# Fitting a minibinder to a bacterial fructose phosphotransferase

How does a small helical protein cover a greasy patch while also satisfying the charges around it? That is the problem posed by this site on a bacterial protein-N(pi)-phosphohistidine--D-fructose phosphotransferase. Methionines, an isoleucine, alanines and a tyrosine offer surface to bury, while nearby acidic and basic side chains need either water or a polar partner.

The target sequence, which may be one domain of the protein: MKIVAVTACPTGIAHTYMAADVLTKTAHQLGIQIQVETQGAMGIENLLTPQDIARADIVLIASDIEVEQRGRFTGSKIHCVTIEEVLINPTAVIQRCQEL

The starting binder, 82 residues long: GISEDMKESLKKILVKEIKKAKKANTLKMIRPLFQLIKEVIEIMGIDSKLADEIEKAIDSGKYSNEELLDMLEKLIKEVKNN

Computed backbone of the complex, before any changes:
């Protein structure tokens, strides 16, 4: 299974990066491929390519706001969660992606 | 709650972001980078006089991009030593 994710938080730059880190580590522990783009005050980092999105089984949007360039995900299977949900229980978030 | 693993991850993120800011070499990255470092300081529970001094330096408008990046790098070193 391959997940592509976007993290964004309007009030907490560090929370955006923390969510990306915990998703990456948790997916690795579960043997799941993941690529995580961050959209924060430092700009967009690890931008997902059209090929990354096309090859993914699901798009995980972990954000408290509407992410930039959301149109890239038209036609994809999308799961939306908050940054807080990711930080509290990243395993449950990723396991839900596997079930959808 | 912040684990030791998350503390190490935040330190690595700060090192990565200062390298990007130095490569870009633009005043536009100073305030976002400083804000990121401040948030990490708060999350880790660090009481930093250096952060207070750097905030005043940024707000003063008296310093070059290079001088401010040097101050931020020094602040990141303080975070890494905690």
């Amino acid at each position: 299974m391959k997940i592509v994710a976007v993290t964004a938080c309007p009030t907490g730059i560090a929370h955006t990066y923390m969510a990306a880190d915990v998703l990456t580590k948790t997916a690795h522990q579960l043997g799941i491929q993941i690529q995580v783009e961050t959209q924060g005050a430092m700009g967009i980092e690890n931008l997902l390519t059209p090929q990354d999105i096309a090859r993914a089984d699901i798009v995980l949007i972990a954000s408290d706001i509407e992410v930039e360039q959301r149109g890239r995900f038209t036609g994809s299977k999308i799961h939306c969660v908050t940054i807080e949900e990711v930080l509290i229980n990243p395993t449950a978030v990723i396991q839900r992606c596997q079930e959808l | 709650g912040i684990s030791e693993d998350m503390k190490e991850s935040l330190k690595k993120i700060l090192v990565k972001e200062i390298k990007k800011a130095k490569k870009a070499n633009t005043l536009k990255m100073i305030r976002p980078l400083f804000q990121l470092i401040k948030e990490v300081i708060e999350i880790m529970g660090i009481d930093s006089k250096l952060a207070d001094e750097i905030e005043k330096a940024i707000d003063s408008g008296k310093y070059s991009n290079e001088e401010l990046l040097d101050m931020l790098e020094k602040l990141i070193k303080e975070v890494k030593n905690n």

All structures and outcomes here are computed predictions, and none is measured.

In the starting model, two binder helices meet the target. On helix 1, Asp5 and Ser9 engage the target's Asp21 and Lys25 pair, Met6 and Leu10 cover target Met18, Ile13 rests on target Tyr17, and Lys20 pairs with target Glu45. Helix 2 runs from the target loop bearing Ala41 and Met42 to target Ile13 and Ala14. Each variant is built on the best design so far, called the reference, and is compared with it. Mutations always refer to the binder.

## The charged ends of helix 1

The predicted outcome of D5Y with V40W is a large loss of binding. In the reference, binder Asp5 forms a salt bridge with target Lys25, while Val40 on helix 2 only grazes target Ala14. The variant has no reliable modelled position on the target, so its contacts cannot be read. Tyrosine removes a charge and tryptophan adds considerable bulk, and either could be responsible. The starting design remains the reference.

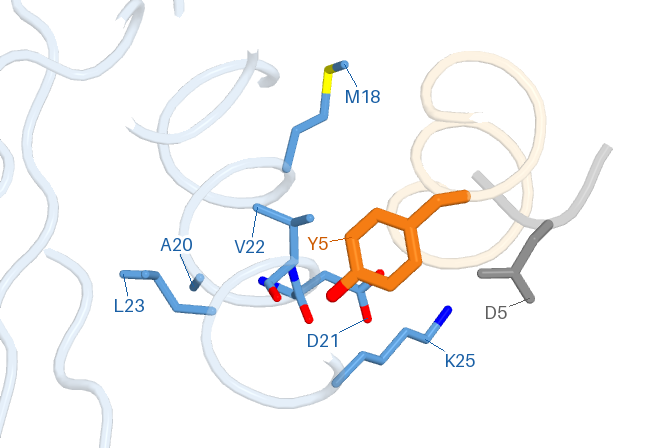
D5Y, laid onto the earlier design's pose near target Asp21 and Lys25, with the old side chain in gray, the new one in orange and target residues in blue. Throughout, dashed lines are the polar contacts of just the one model drawn; the description keeps to bonds found in a majority of the models.

Predicted binding strength for the K20R variant is higher than for the reference. Binder Lys20 already lies against target Glu45 and forms a salt bridge with it. Arginine keeps both interactions and adds a hydrogen bond to the backbone of target Met42. Its broad guanidinium group has several donors, which may make it easier to serve a carboxylate and a backbone carbonyl together. K20R is carried forward.

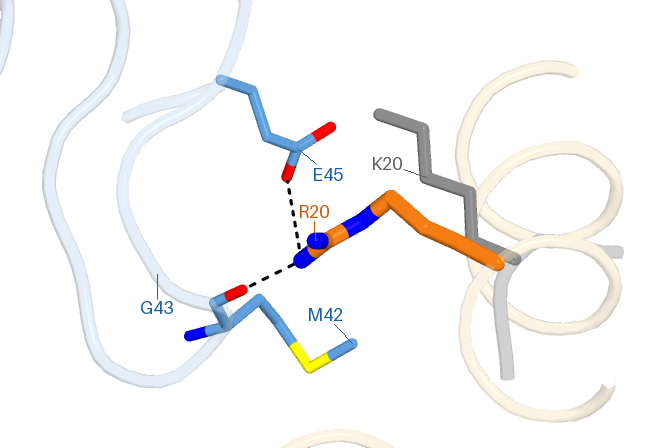
K20R beside target Met42, Gly43 and Glu45.

After S9N and L33M, the binder is expected to hold the target far more loosely than the reference does. Ser9 on helix 1 hydrogen-bonds to target Asp21 and Lys25, and Leu33 on helix 2 leans on target Met42. No trustworthy complex emerges for the variant. Both mutations look mild, but asparagine moves the hydrogen-bonding atoms outward and methionine is more flexible than leucine, so either might spoil a close fit. Neither is kept.

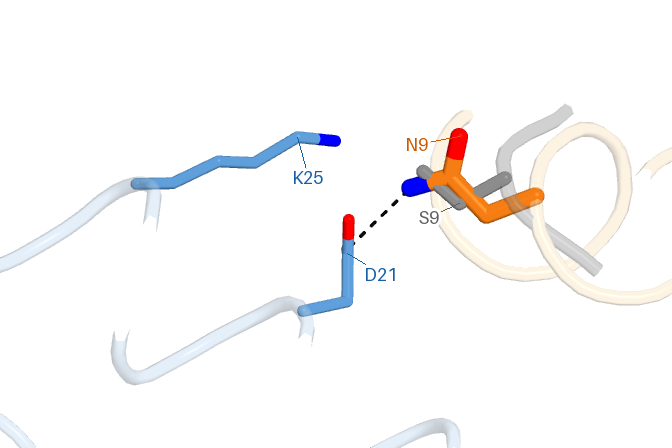
S9N with target Asp21 and Lys25.

The computed outcome of K7R is no real change in binding. Position 7 lies on binder helix 1, but neither lysine nor arginine makes a lasting contact with the target from there. The swap that helps at position 20 presumably does little here because it has no partner to reach. The reference keeps Lys7.

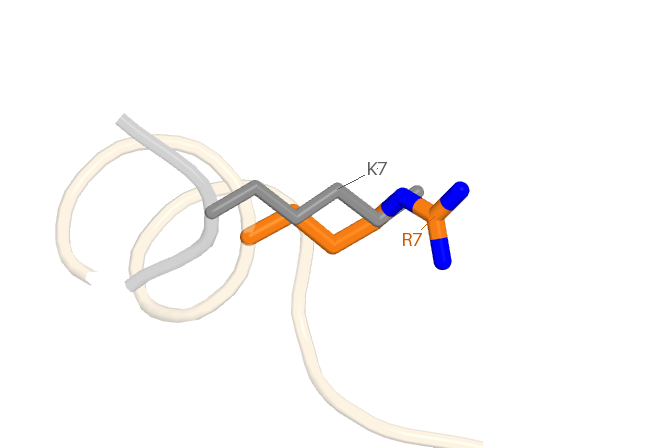
K7R, with no target residue close enough to be drawn.

Modelled binding for the variant combining D5W, S9A and R20L is far weaker than for the reference. These helix 1 positions normally supply the salt bridge to target Lys25, the hydrogen bonds to target Asp21 and Lys25, and the links to target Met42 and Glu45. The variant cannot be placed with confidence. Hydrophobic side chains probably cannot stand in for these polar partners, although the share of each mutation is unknown. All three are dropped.

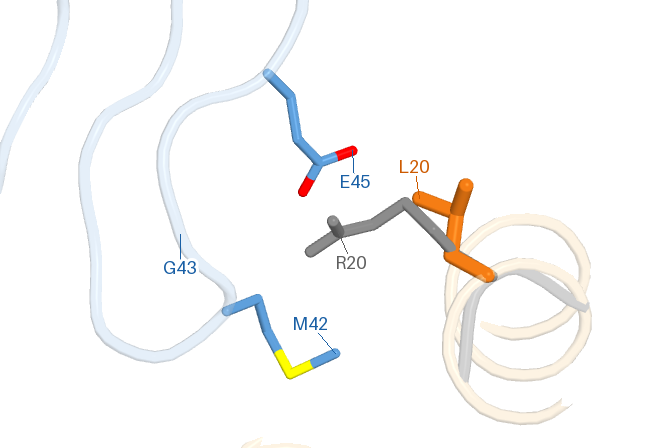
R20L, laid onto the earlier design's pose, with target Met42, Gly43 and Glu45.

## The hydrophobic centre and its borders

With D5Q and Q35I, the binder's predicted hold is much looser than that of the reference. Beforehand, binder Asp5 pairs with target Lys25, and Gln35 on helix 2 lies against target Ile13. Afterwards, the model finds no convincing arrangement. Glutamine can hydrogen-bond but cannot form a salt bridge, and β-branched isoleucine is less comfortable in a helix than glutamine. Either effect could contribute, and the pair is set aside.

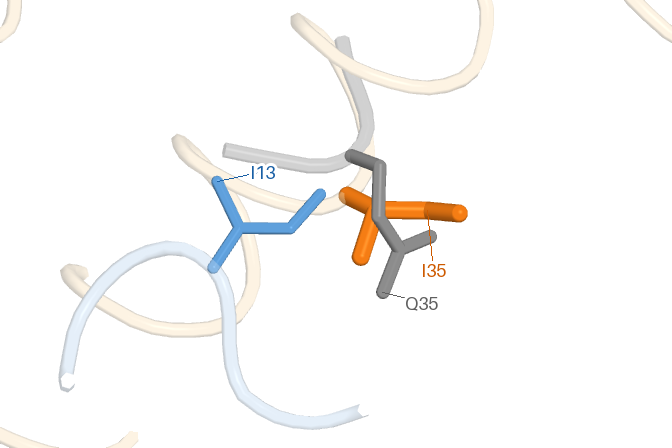
Q35I next to target Ile13.

The predicted outcome of M6A with L36F is a large drop in binding. Binder Met6 covers target Met18, while Leu36 on helix 2 nestles among target Ile13, Ala14 and Tyr17. The variant's placement is too uncertain to show what replaces these contacts. Alanine may leave a gap, and a rigid phenyl ring may fit poorly where leucine sits. The reference is unchanged.

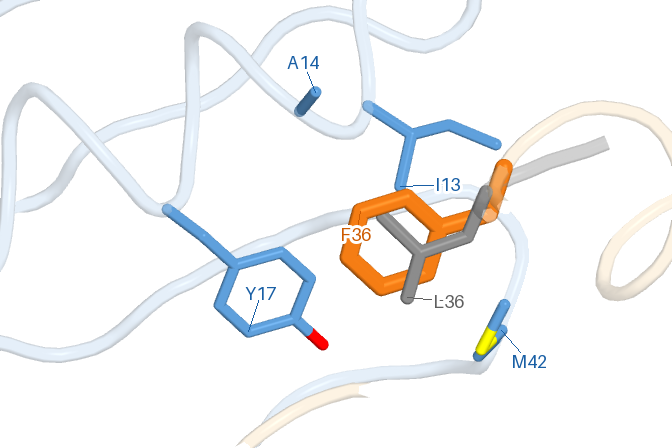
L36F among target Ile13, Ala14, Tyr17 and Met42.

Computed binding strength for the I13F, M29F and L36F variant is far lower than for the reference. On helix 1, Phe13 keeps the isoleucine's contact with target Tyr17 and also presses on target Asp21. On helix 2, Phe29 merely brushes target Met42, as methionine does, and Phe36 meets the same target residues as leucine. The contacts do not clearly explain the loss, though a ring beside a carboxylate might deprive it of water. None of these mutations is retained.

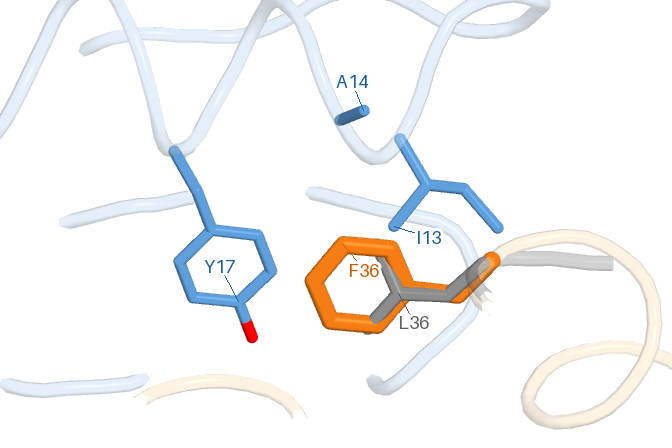
L36F with target Ile13, Ala14 and Tyr17.

After E39G and I43V, both on helix 2, the binder is predicted to hold the target more tightly than the reference does. Binder Glu39 lies against target Gly12 and Ile13 and hydrogen-bonds to the backbone of target Ile13 and Ala14. Glycine gives this up and only skims Ala14. Meanwhile, binder Val43 settles onto target Ala14 and Met18, which the larger isoleucine scarcely reaches. Elsewhere, binder Pro32 eases off target Ala41, and binder Leu36 off target Ala14.

Smaller side chains may let this end of the helix sit closer, repaying the lost hydrogen bonds, but neither mutation can be credited alone. Both join K20R in the reference.

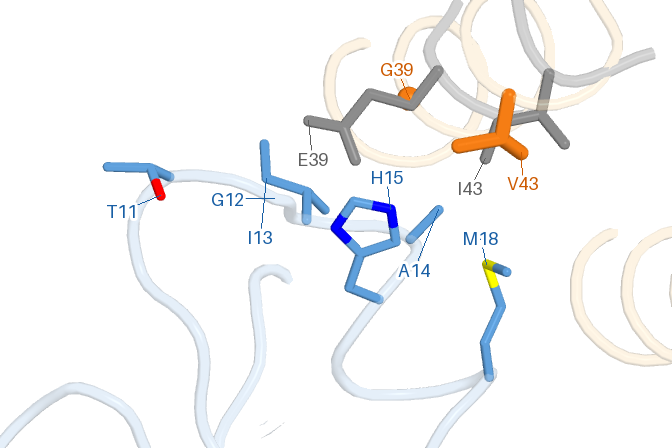
E39G and I43V near target Gly12, Ile13, Ala14 and Met18.

The modelled outcome of V43I, M44F and K49E is a large loss of binding. Restoring isoleucine at binder position 43 trades packing on target Ala14 and Met18 for contact with target His15. Binder Pro32 and Leu36 regain their contacts with target Ala41 and Ala14, respectively, which suggests that helix 2 shifts back. Position 44 on that helix and position 49 on helix 3 have no stable target contact before or after, though they could act through the fold. The reference keeps Val43, Met44 and Lys49.

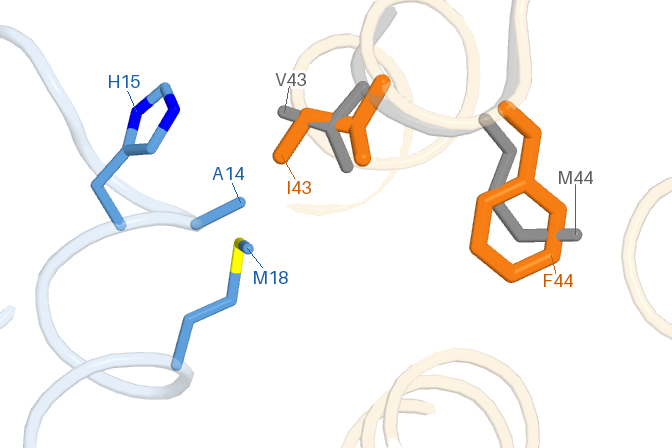
V43I and M44F with target Ala14, His15 and Met18.

## Around the target's Met42 loop

Predicted binding for the E17R variant is far weaker than for the reference. Glu17 on binder helix 1 rests on target Met42, close to the like charge of target Glu45. Arginine keeps the packing and turns that apparent repulsion into a salt bridge, so the contacts do not account for the result. One possibility is that Glu17 helps to balance and position the binder's nearby Lys16 and Arg20. A new salt bridge is no guarantee of improvement, and Glu17 stays.

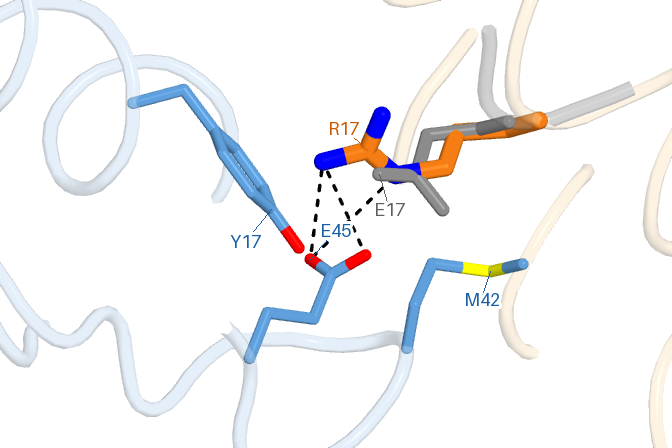
E17R with target Tyr17, Met42 and Glu45.

After P32A, F34N and K74E, the binder is expected to grip the target more tightly than the reference does. Binder position 32 makes only glancing contact with target Ala41 and Met42, whether proline or alanine. Position 34 on helix 2 and position 74 on helix 4 have no persistent target contact in either form. The new interaction is indirect, as binder Met29 now lies against target Met42. Replacing proline may regularize helix 2, but the mutations are not tested separately. All three enter the reference.

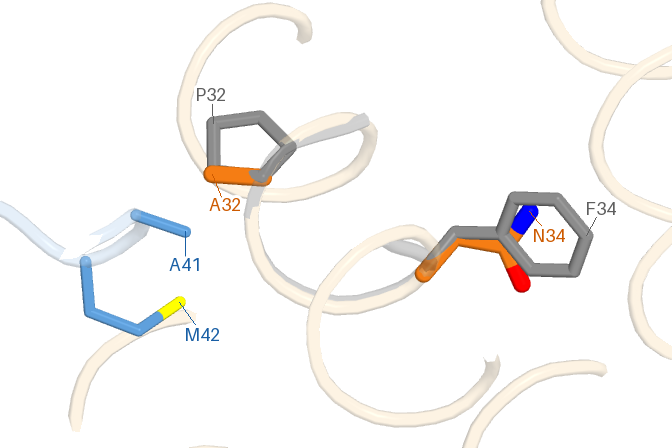
P32A and F34N with target Ala41 and Met42.

## Along the target helix from Ile13 to Lys25

The computed outcome of M6T, S9Y and E17N, all on helix 1, is a steep loss of binding. Binder Thr6 still touches target Met18, and binder Asn17 still touches target Met42 while removing the like charge near Glu45. Binder Tyr9 lies against target Tyr17 and Asp21 but forfeits serine's hydrogen bonds to target Asp21 and Lys25. Exchanging polar bonds for bulk is a plausible cost, although the other mutations may contribute. The variant is discarded.

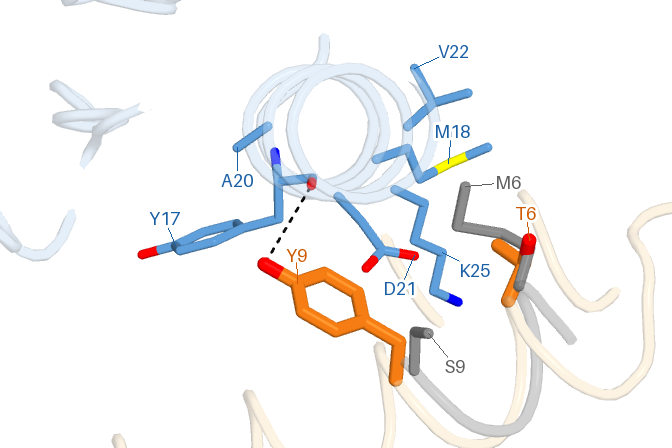
S9Y and M6T with target Tyr17, Met18, Asp21 and Lys25.

Modelled binding strength for the Q35M variant seems level with the reference. In this reference, binder Gln35 only brushes target Ile13, and methionine makes fuller contact with it. The added packing is perhaps too peripheral to matter, or is offset by the cost of ordering a flexible chain. Gln35 is retained.

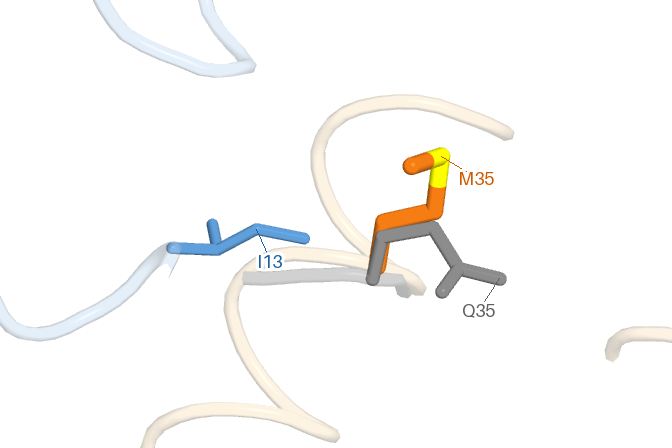
Q35M beside target Ile13.

With I2M, D5W and S9W, the binder is predicted to hold on far more loosely than the reference does. Ile2, in a binder loop, hardly reaches target Met18, whereas binder Asp5 and Ser9 form the polar network at target Asp21 and Lys25. The variant yields no dependable binding geometry. Two tryptophans a helical turn apart probably crowd this patch while removing its partners, though a role for I2M cannot be excluded. The reference stands.

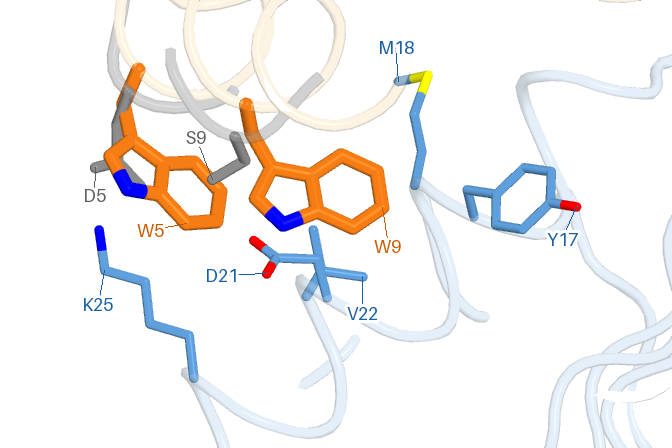
S9W and D5W with target Tyr17, Met18, Asp21 and Lys25.

## The partners of target Glu45 and Met42

The predicted outcome of E17H, R20K and V43I is a large loss of binding. Binder His17 keeps the contact with target Met42, adds packing on target Tyr17 and Glu45, and hydrogen-bonds to Glu45. Binder Lys20 makes the same contacts as arginine, so the bond to the target's Met42 backbone is not exclusive to arginine. However, binder Lys16 loses the salt bridge to target Glu45 that it makes in the reference.

On helix 2, Ile43 keeps target Met18 but exchanges target Ala14 for His15, while binder Leu36 regains Ala14. Binder Asp5 also sits less close to target Asp21. Such scattered changes suggest a shift in how the binder is seated, with no single culprit established. Nothing is carried forward.

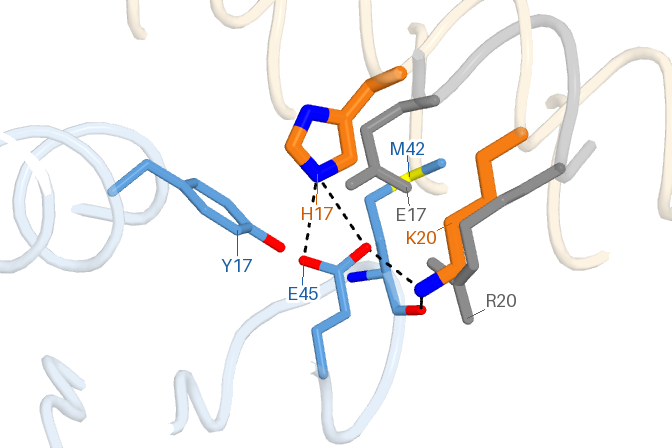
E17H and R20K with target Tyr17, Met42 and Glu45.

Computed binding strength for the E17W variant is much lower than for the reference. Tryptophan keeps glutamate's contact with target Met42 and extends over target Glu45. Binder Arg20 then loses its packing on Glu45 and its hydrogen bond to the Met42 backbone, and binder Val43 picks up target His15. The ring appears to displace a useful neighbour. Since every variant that replaces Glu17 fares badly, losing the glutamate itself may also matter, and it remains in the reference.

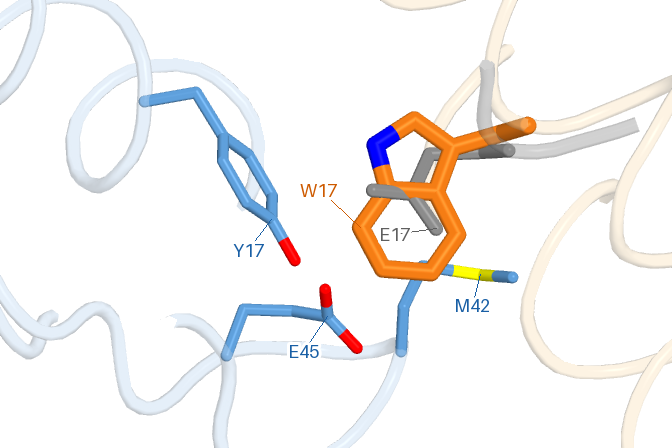
E17W with target Tyr17, Met42 and Glu45.

After K16R and R20Y, the binder is expected to hold the target more loosely than the reference does. Lys16 and Arg20, a turn apart on helix 1, both form salt bridges with target Glu45. In the variant, binder Arg16 only skirts target Tyr17 and Glu45, and binder Tyr20 scarcely meets Glu45. The loss of both salt bridges and of the hydrogen bond to target Met42 probably explains the decline. Neither mutation is adopted.

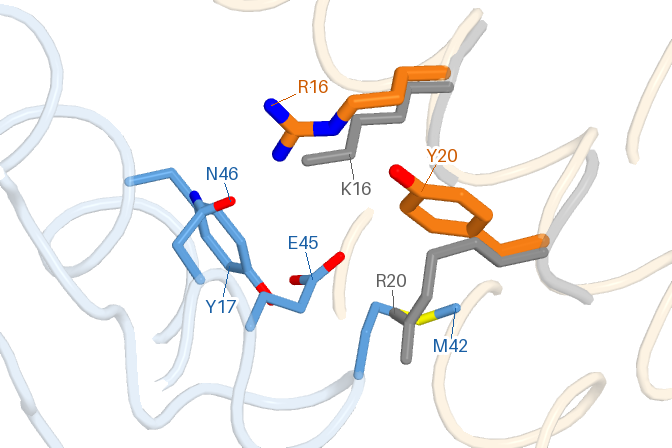
R20Y and K16R with target Tyr17, Met42, Glu45 and Asn46.

The modelled outcome of L33I is no real change in binding. Leucine and isoleucine both rest against target Met42 from this helix 2 position. The contact seems to tolerate different branching in an aliphatic side chain of the same size. The reference keeps Leu33.

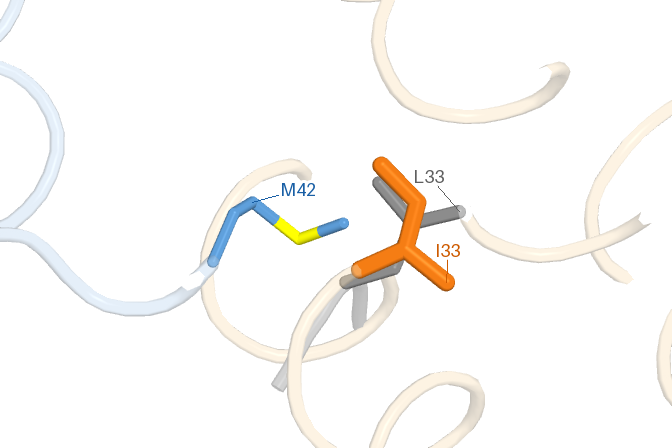
L33I against target Met42.

## The whole interface

The best design overall carries K20R, P32A, F34N, E39G, I43V and K74E. Its interface is modelled with confidence, and its predicted binding is far better than that of the starting design.

Its sequence: GISEDMKESLKKILVKEIKRAKKANTLKMIRALNQLIKGVIEVMGIDSKLADEIEKAIDSGKYSNEELLDMLEELIKEVKNN

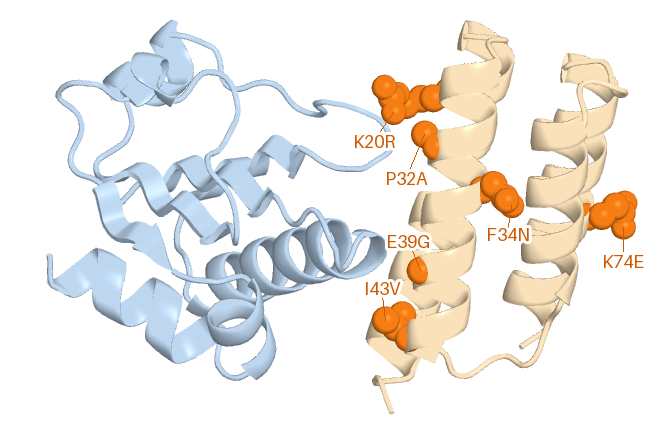
The final complex, with the target in pale blue, the binder in pale orange and the side chains that differ from the start as orange spheres.

The predictions favor a binder with polar anchors on either side of a compact hydrophobic centre. At target Asp21 and Lys25, they favor an acid at binder position 5 and a small hydroxyl side chain at position 9. Every variant that alters either does much worse, though always alongside other mutations. At target Glu45, they favor the positive charges of binder Lys16 and Arg20, with arginine at position 20 supported by a single mutation. Beside them, binder Glu17 is preferred despite its like charge.

In the centre, the favored side chains are nonpolar and not aromatic. Binder Met6 and Leu10 cover target Met18, binder Ile13 meets target Tyr17, binder Met29 and Leu33 meet target Met42, and binder Leu36 spans target Ile13 and Tyr17. Near target Ala14, the smaller combination of binder Gly39 and Val43 is preferred. Binder Ala32, Asn34 and Glu74 help as a group, with little direct contact.

The predictions argue against introducing aromatic bulk across this face, stripping the polar anchors, or replacing Glu17 merely to relieve an apparent repulsion. On this target, they favor side chains that leave their neighbours well seated over those that simply add a contact.